# Reading a two-helix minibinder on a *Streptomyces* glyoxalase

## The starting pose

The target is a glyoxalase from *Streptomyces*; the sequence shown may be one domain of it. The binder is a minibinder of 64 residues. Nobody has measured binding here: the structures and the outcomes alike are computed by a predictive model.

Target sequence: MTILKTYARLWTEDLDRALPLLEQLTGAQVDLRLTFHAVELAALGDFLVIAGPADERAKYAHASATVVVDDLDDLRTTLTAAGATVTTPTTAGPTGRFLYARHLDGAEIEYVEWTPELRRRLLGR

Starting binder sequence: SLSEEDQEFLVQLYKDLYKAFMAVVEEMEAEGEADSEEGKARIAEQFQQMLSFYFSMVEYLANQ

Here is the predicted structure of the unmutated complex.
């Protein structure tokens, strides 16, 4: 498997207030925006911005990054062989499939496999 | 309005999303998790989230 994209997670109350500075700093535009439960998610450059009320966005603060891979099942096998714990099992999400895993050293990451068409649209490959 | 290119993208996106959703449902069925009330509710929620994203993309592209 290959890591295709890594997002640093950011948390904010208001997506529209947070985006202008990030657009200026990255020179990029938002290329993915969606609602998931009670939060909005926006991908911009190497950032994934998670916006919503404090108690709702806090539910996502345990994971430091979102990492897109080309093979989520192979990733899960590799992580568990290395002693990581799957904290959220493979789940159908709005953009494909995802899981959360806590590495042996305590770092927790969301791993995502995008659908092929969305991957091509967002990454050109 | 939707261009022909946008329509082709949306058709393929829906097919890919549905395939991913069904793969999770089939795994739940194989593990005996799909027939419980919790399993049925989870399946329905995941399908609704998929449709919500899909129609958000339709609306975004239509208003470009």
């Amino acid at each position: 498997m290959t890591i295709l994209k890594t997002y640093a997670r950011l948390w904010t109350e208001d997506l529209d207030r947070a985006l202008p500075l990030l657009e200026q700093l990255t020179g990029a535009q938002v290329d993915l925006r969606l609602t998931f439960h009670a939060v909005e998610l926006a991908a911009l450059g190497d950032f994934l911005v998670i916006a919503g009320p404090a108690d709702e966005r806090a539910k996502y603060a345990h994971a430091s990054a979102t990492v897109v891979v080309d093979d989520l099942d192979d990733l899960r096998t590799t992580l568990t062989a290395a002693g990581a714990t799957v904290t959220t099992p493979t789940t159908a999400g709005p953009t494909g499939r995802f899981l959360y895993a806590r590495h042996l050293d305590g770092a927790e990451i969301e791993y995502v496999e995008w659908t092929p068409e969305l991957r091509r649209r967002l990454l050109g490959r | 309005s939707l261009s022909e290119e946008d329509q082709e993208f949306l058709v393929q996106l829906y097919k890919d999303l549905y395939k991913a959703f069904m793969a999770v449902v089939e795994e739940m069925e194989a593990e005996g998790e799909a027939d419980s009330e919790e399993g049925k509710a989870r399946i329905a929620e995941q399908f609704q989230q998929m449709l919500s994203f899909y129609f958000s993309m339709v609306e975004y592209l239509a208003n470009q």

The binder reaches the target through two helices. On helix 1, Phe9 lies against the target's Glu117 and Arg121, and Gln12 also rests on Glu117. Asp16 touches Thr115 and Pro116 and hydrogen-bonds to the backbone of Glu117, although its negative charge sits close to that glutamate's own. Leu17 covers Thr95 and Thr115, and Val24 meets Thr91, Ala92 and Arg97.

On helix 2, Glu45 and Gln49 hydrogen-bond to His37, and Gln49 also touches Phe36. Gln46 lies on Thr91 and Ala92. Phe53 reaches a largely hydrophobic patch made of Leu32, Leu34, Pro94, Thr95 and Leu118. The site therefore mixes greasy surface, loop backbone and charged side chains.

Each design below is compared with the parent sequence, meaning the best design so far. At first, that is the starting binder.

## Leu17 and the hydrophobic contacts

The first design carries L17Q. In the parent sequence, Leu17 sits on helix 1 against the target's Thr95 and Thr115. Here is the call for L17Q: binding is predicted down. The model settles on no reliable placement for Gln17, so its new contacts can't be read. A plausible reason is polarity: glutamine is close to leucine in size but gives up its hydrophobic character. The parent sequence stays as it was.

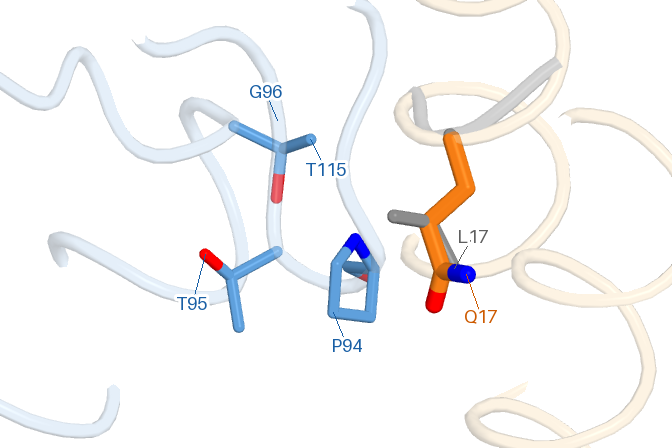
Close-up of L17Q laid onto the earlier design's pose, with the old side chain in gray, the new one in orange and the target's Pro94, Thr95, Gly96 and Thr115 in blue. Here and below, any dashes link polar atoms that lie close in one sampled model; some don't hold up in repeat predictions, and the text doesn't count them.

The next design combines F9Y + L13I + Q46V + F53L. Phe9 touches the target's Glu117 and Arg121, Leu13 only grazes Thr115, Glu117 and Leu118, Gln46 lies on Thr91 and Ala92, and Phe53 covers the patch from Leu32 to Leu118. Binding to the target after these four substitutions: reduced, tentatively, by the model's estimate. None of the new side chains has a dependable position. F53L removes an aromatic ring from the hydrophobic patch, which may contribute, but the four changes can't be separated. The starting binder remains the parent.

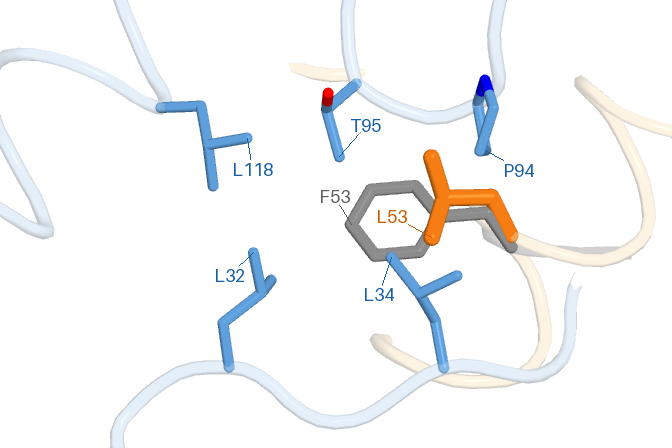
Close-up of F53L laid onto the earlier design's pose, with the target's Leu32, Leu34, Pro94, Thr95 and Leu118.

## Position 50 and the Gly93 loop

This design carries M50Q, on helix 2. Met50 has no steady contact with the target. Following M50Q, the binder–target complex shows improved binding in the prediction, and by a large margin. Gln50 now touches Gly93 and hydrogen-bonds to its backbone. Elsewhere, the binder's Ala20 gains contact with Arg97, and Gln49 now bonds to the backbone of His37. The likely reason is that glutamine can hydrogen-bond through its side chain amide, where methionine offers little. M50Q is carried forward into the parent sequence.

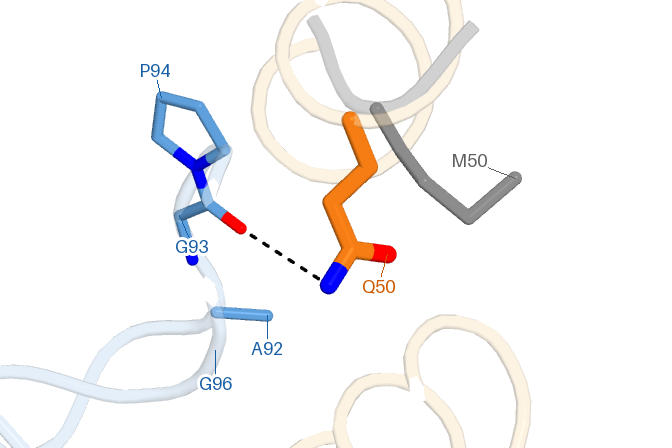
Close-up of M50Q, with the target's Ala92, Gly93, Pro94 and Gly96.

## Acidic residues along helix 1

The next design carries E27Q. In the new parent sequence, Glu27 forms a salt bridge with the target's Arg76. Annotation // E27Q // probably a much worse binder, as modelled. Gln27 makes only slight contact with Arg76 and Thr90. Glutamine is nearly the same size as glutamate but has no charge, so the lost salt bridge is the natural suspect. The substitution is not kept.

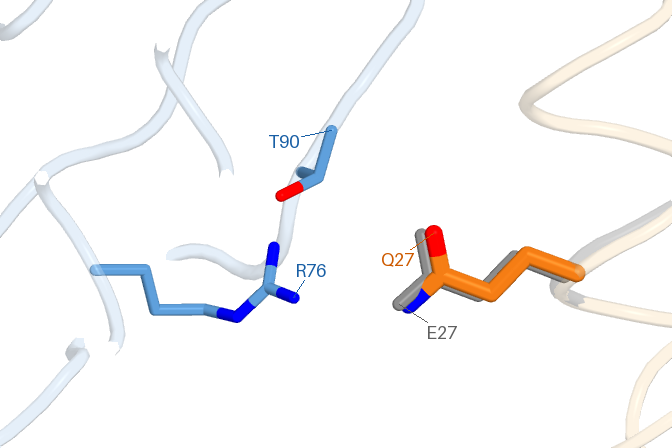
Close-up of E27Q, with the target's Arg76 and Thr90.

D6S comes next, near the start of helix 1. Asp6 forms a salt bridge with the target's Arg121. For binding to the target, D6S is predicted to be strongly harmful. Ser6 can't be placed with confidence. Serine is polar but uncharged, so it can't replace the attraction between aspartate and arginine, and that probably matters here. The parent sequence keeps Asp6.

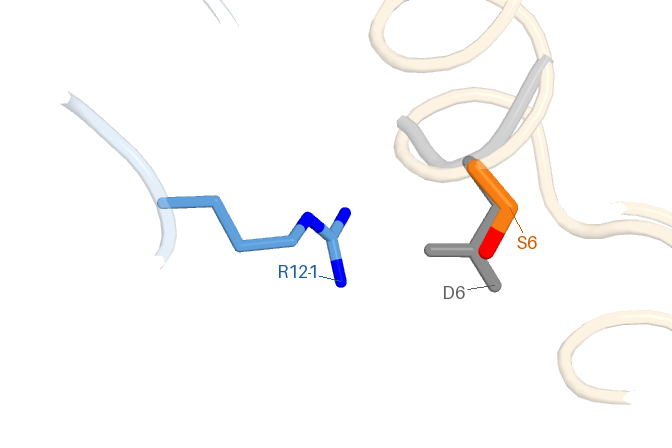
Close-up of D6S laid onto the earlier design's pose, with the target's Arg121.

Now the binder is altered by D16V. Asp16 touches the target's Thr115 and Pro116, and its side chain hydrogen-bonds to the backbone of Glu117. The binder's grip on the target is thereby loosened, and considerably, according to the model. No trustworthy contacts emerge for Val16. Valine's side chain can't form hydrogen bonds, which offers a simple explanation. Asp16 stays in the parent sequence.

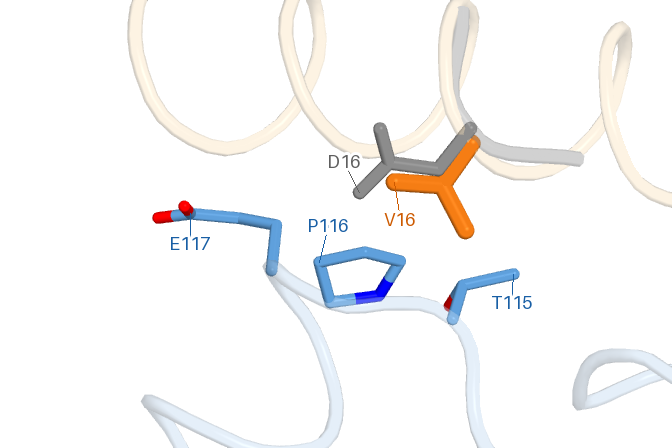
Close-up of D16V laid onto the earlier design's pose, with the target's Thr115, Pro116 and Glu117.

## The aromatic positions, Phe9 and Phe53

The next design combines F9Y + E27S + R42T + E45S. Phe9 now lies against the target's Glu117, Leu118 and Arg121. Glu27 holds its salt bridge with Arg76, Arg42 lightly brushes Pro89 and Thr91, and Glu45 touches and hydrogen-bonds to His37. Here is the call for the set: binding is predicted sharply down. All four replacements lack a clear position. The loss of Glu27's charge fits the earlier result for E27Q, but this design can't divide the blame. The parent sequence is unchanged.

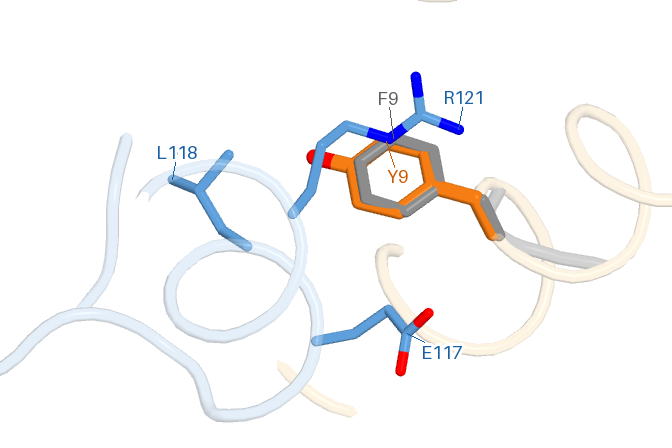
Close-up of F9Y laid onto the earlier design's pose, with the target's Glu117, Leu118 and Arg121.

Another design brings together L13Y + L17T + V24M + F53N. Leu13 makes marginal contact with the target's Thr115, Glu117 and Leu118, while Leu17 covers Thr95 and Thr115. Val24 touches Thr90, Thr91, Ala92 and Arg97, and Phe53 meets Leu32, Leu34, Pro94 and Leu118. Binding to the target after these substitutions: greatly reduced, tentatively, in the prediction. The model gives no secure view of the new contacts. Putting polar asparagine on the hydrophobic patch is a likely contributor, though not an isolated one. None of the four is carried forward.

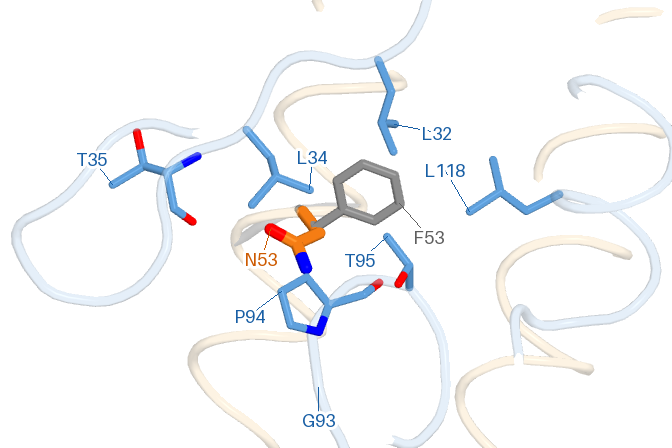
Close-up of F53N laid onto the earlier design's pose, with the target's Leu32, Leu34, Thr35, Gly93, Pro94, Thr95 and Leu118.

F9L stands alone in the next design. Phe9 still rests on the target's Glu117, Leu118 and Arg121. Following F9L, the binder–target complex shows badly impaired binding, as computed. The contacts of Leu9 remain unresolved. Since leucine is also hydrophobic, the smaller side chain and the missing aromatic ring are the likelier causes. Phe9 stays.

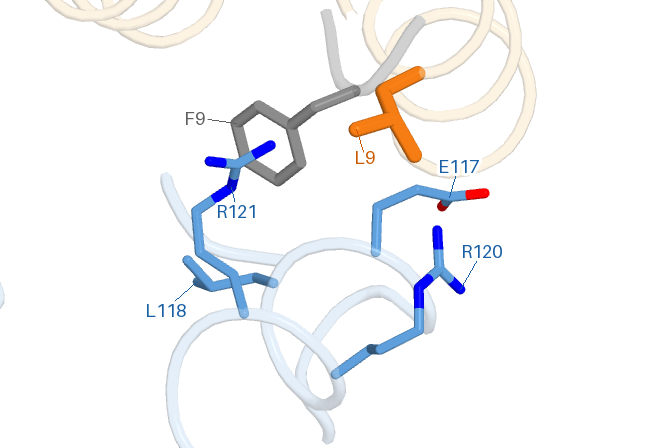
Close-up of F9L, with the target's Glu117, Leu118, Arg120 and Arg121.

## Position 16 beside Glu117

The next design carries D16E. Asp16 touches the target's Thr115 and Pro116 and hydrogen-bonds to the backbone of Glu117. Annotation // D16E // probably a better binder, by prediction. Glu16 keeps all of these contacts and adds packing against Glu117 itself, even with the two negative charges close together. Glutamate has the same charged group as aspartate on a longer side chain, and the extra reach may outweigh the repulsion. D16E joins M50Q in the parent sequence.

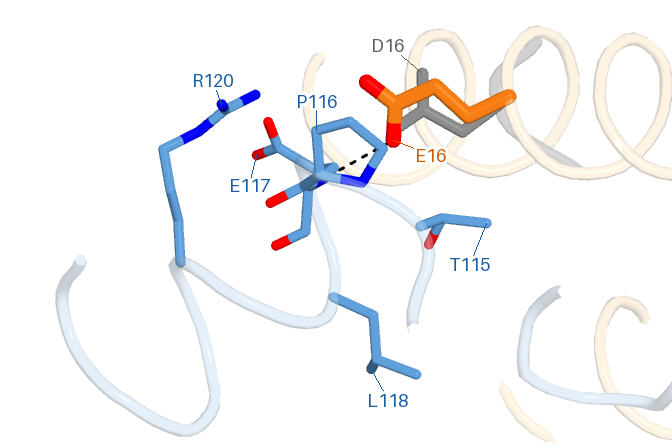
Close-up of D16E, with the target's Thr115, Pro116, Glu117, Leu118 and Arg120.

A further design combines F9E + E16L + R42W + F53I. In the updated parent sequence, Phe9 touches the target's Glu117 and Arg121, and Glu16 has the contacts just described. Arg42 barely meets Pro89, and Phe53 covers Leu32, Leu34, Pro94, Thr95 and Leu118. For binding to the target, this combination is predicted to be very harmful. The replacements have no well-defined contacts. F9E sets a negative charge near Glu117, a plausible source of repulsion, but the other three changes may matter as much. The parent sequence stands.

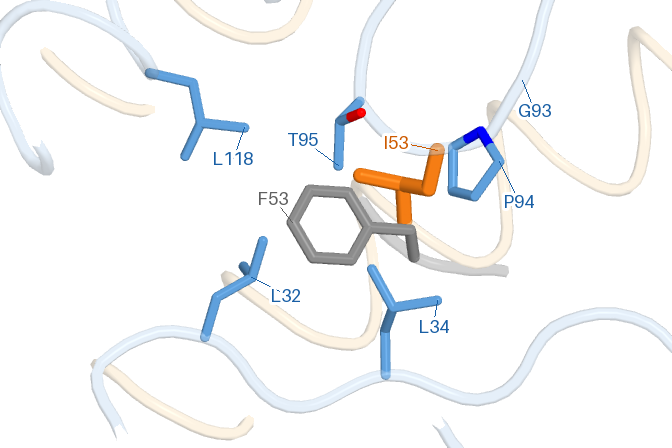
Close-up of F53I laid onto the earlier design's pose, with the target's Leu32, Leu34, Gly93, Pro94, Thr95 and Leu118.

Next, the binder is altered by E16D + Q46F + Q49Y + L61M. Gln46 touches the target's Thr91 and Ala92 and hydrogen-bonds to the backbone of Ala92. Gln49 rests on Phe36 and His37 and bonds to the backbone of His37. Leu61 scarcely reaches Arg121, and Glu16 is as before. The binder's grip on the target is thereby much loosened, in the model's view. No new contact can be read with confidence. Two polar helix 2 residues become bulky aromatics, which may crowd the site. The parent sequence keeps all four of its residues.

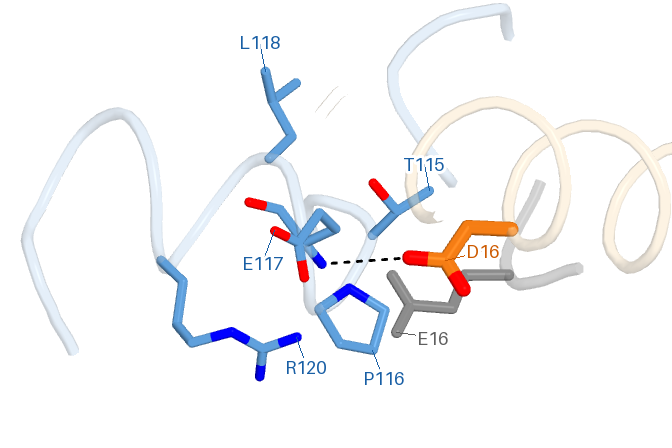
Close-up of E16D, with the target's Thr115, Pro116, Glu117, Leu118 and Arg120.

## Helix 2 along Phe36, His37 and the Thr91 loop

This design combines Q12N + E16D + Q46M + Q49D. Gln12 rests on the target's Glu117; Glu16, Gln46 and Gln49 have the contacts already described. Here is the call for the four together: binding is predicted flat. Asn12 still touches Glu117, Asp16 loses its packing there, and Met46 still covers Thr91 and Ala92. Asp49 touches Phe36 and bonds to His37. Arg42 gains hydrogen bonds to Thr91 and the backbone of Thr90, while Leu17, Ala20 and Phe21 each lose a contact. Gains and losses may simply offset one another. The parent sequence is retained.

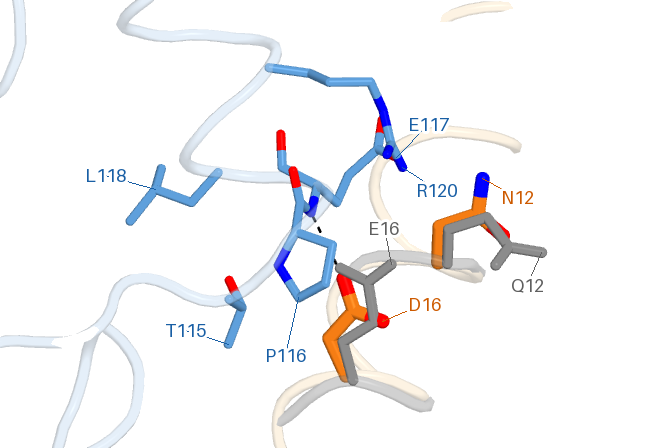
Close-up of E16D and Q12N, with the target's Thr115, Pro116, Glu117, Leu118 and Arg120.

D6S now appears on the updated parent sequence, where Asp6 makes only glancing contact with the target's Arg121. Binding to the target after D6S: reduced, tentatively, and by a large predicted step. Ser6 again has no reliable position. The loss of a negative charge near arginine remains a reasonable explanation, although the weak contact in this parent doesn't account for the size of the effect. Asp6 stays.

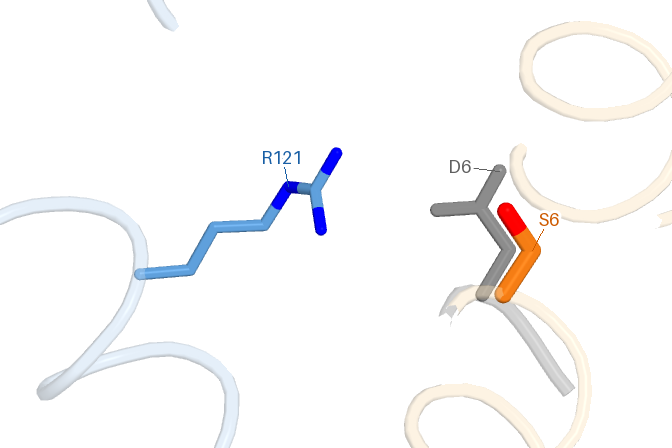
Close-up of D6S laid onto the earlier design's pose, with the target's Arg121.

The next design joins S36T + Q46M + Q49D + S56Q. Ser36, in the loop between the helices, and Ser56, on helix 2, have no steady contact with the target. Gln46 and Gln49 sit on the Thr91–Ala92 and Phe36–His37 surfaces. Following these substitutions, the binder–target complex shows improved binding, as predicted. Met46 and Asp49 hold those surfaces, with Asp49 bonding to His37. Gln56 now touches Leu34 and Thr35 and hydrogen-bonds to the backbone of Thr35. Arg42 again gains its bonds to Thr90 and Thr91, while Glu45 loses His37. Gln56's longer polar side chain may help, but no single change earns the credit. All four enter the parent sequence.

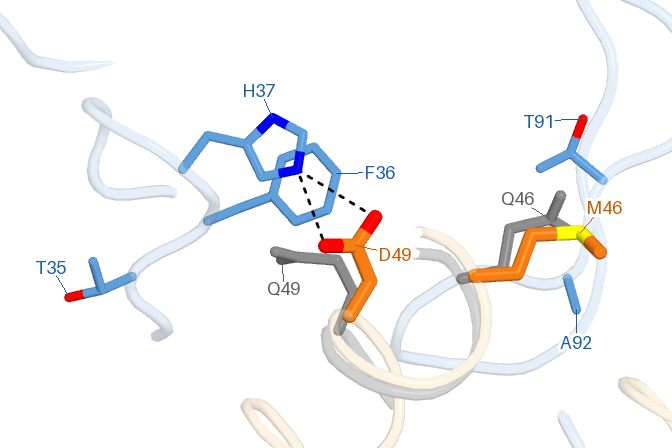
Close-up of Q49D and Q46M, with the target's Thr35, Phe36, His37, Thr91 and Ala92.

## Helix 1 revisited, with Arg42

This design carries E16D + L17M + K19E + R42K. Glu16 touches the target's Thr115, Pro116 and Glu117, and Leu17 covers Thr95 and Thr115. Lys19 has no steady contact, and Arg42 hydrogen-bonds to Thr91 and the backbone of Thr90. Annotation // E16D + L17M + K19E + R42K // probably a neutral change, in the prediction. Asp16 loses its packing on Glu117 and Met17 has only faint contact, yet Lys42 preserves both hydrogen bonds and adds packing on Thr91. Lysine keeps arginine's positive charge, which may help it stand in. The contacts alone don't show why the total is level. The parent sequence is kept.

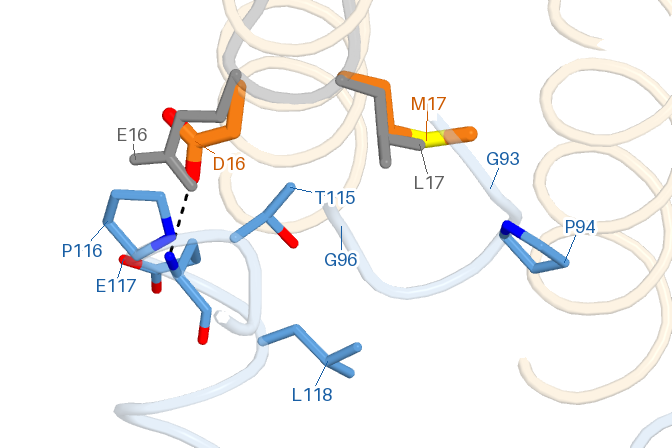
Close-up of E16D and L17M, with the target's Gly93, Pro94, Gly96, Thr115, Pro116, Glu117 and Leu118.

## The best design and what the site asks for

The best design is therefore the parent sequence carrying M50Q, D16E, S36T, Q46M, Q49D and S56Q. It is predicted to bind far better than the starting binder.

Best binder sequence: SLSEEDQEFLVQLYKELYKAFMAVVEEMEAEGEADTEEGKARIAEMFQDQLSFYFQMVEYLANQ

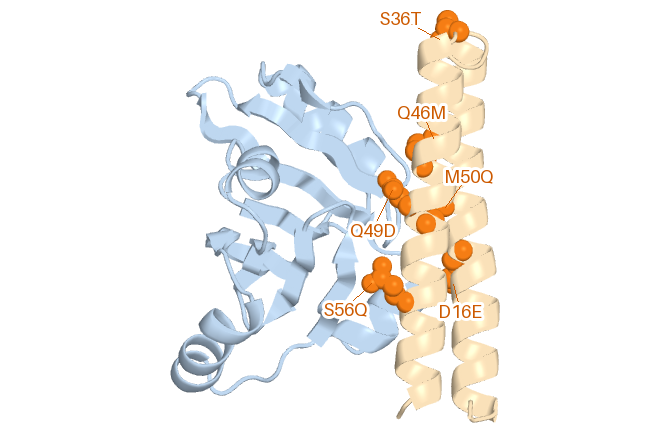
The whole final complex, with the target in pale blue, the binder in pale orange and the side chains that differ from the start as orange spheres.

On helix 1, the predictions favor acidic residues at positions 6 and 27, near the target's Arg121 and Arg76. Removing either charge alone is costly in the model. Position 16 wants a carboxylate that can bond to the backbone of Glu117. Glutamate is better than aspartate in the one direct comparison, though aspartate appears in two mixed designs that come out level. Valine fares badly there.

Position 9 favors phenylalanine. Leucine alone is much worse, while tyrosine and glutamate appear only in losing combinations. Position 17 favors a hydrophobic side chain: glutamine alone is worse, and methionine is tolerated within a neutral set. Phe53 appears to suit the patch around Leu32, Leu34 and Leu118, but its replacements were never tested alone.

On helix 2, the clearest lesson is Gln50, whose side chain reaches the backbone of Gly93. Gln56 may do similar work at Thr35, and Met46 and Asp49 look compatible with their surfaces, but the evidence for these three comes from combinations. At position 42, a positively charged residue that can bond around Thr90 and Thr91 seems suitable, with the same caution.

Overall, the predictions favor keeping the acids that face arginines, keeping hydrophobic side chains on the greasy patches, and offering polar side chains to exposed loop backbone. They advise against neutralizing those acids, or trimming Phe9. Bulky aromatics at positions 46 and 49 are also suspect, though only as part of a losing set.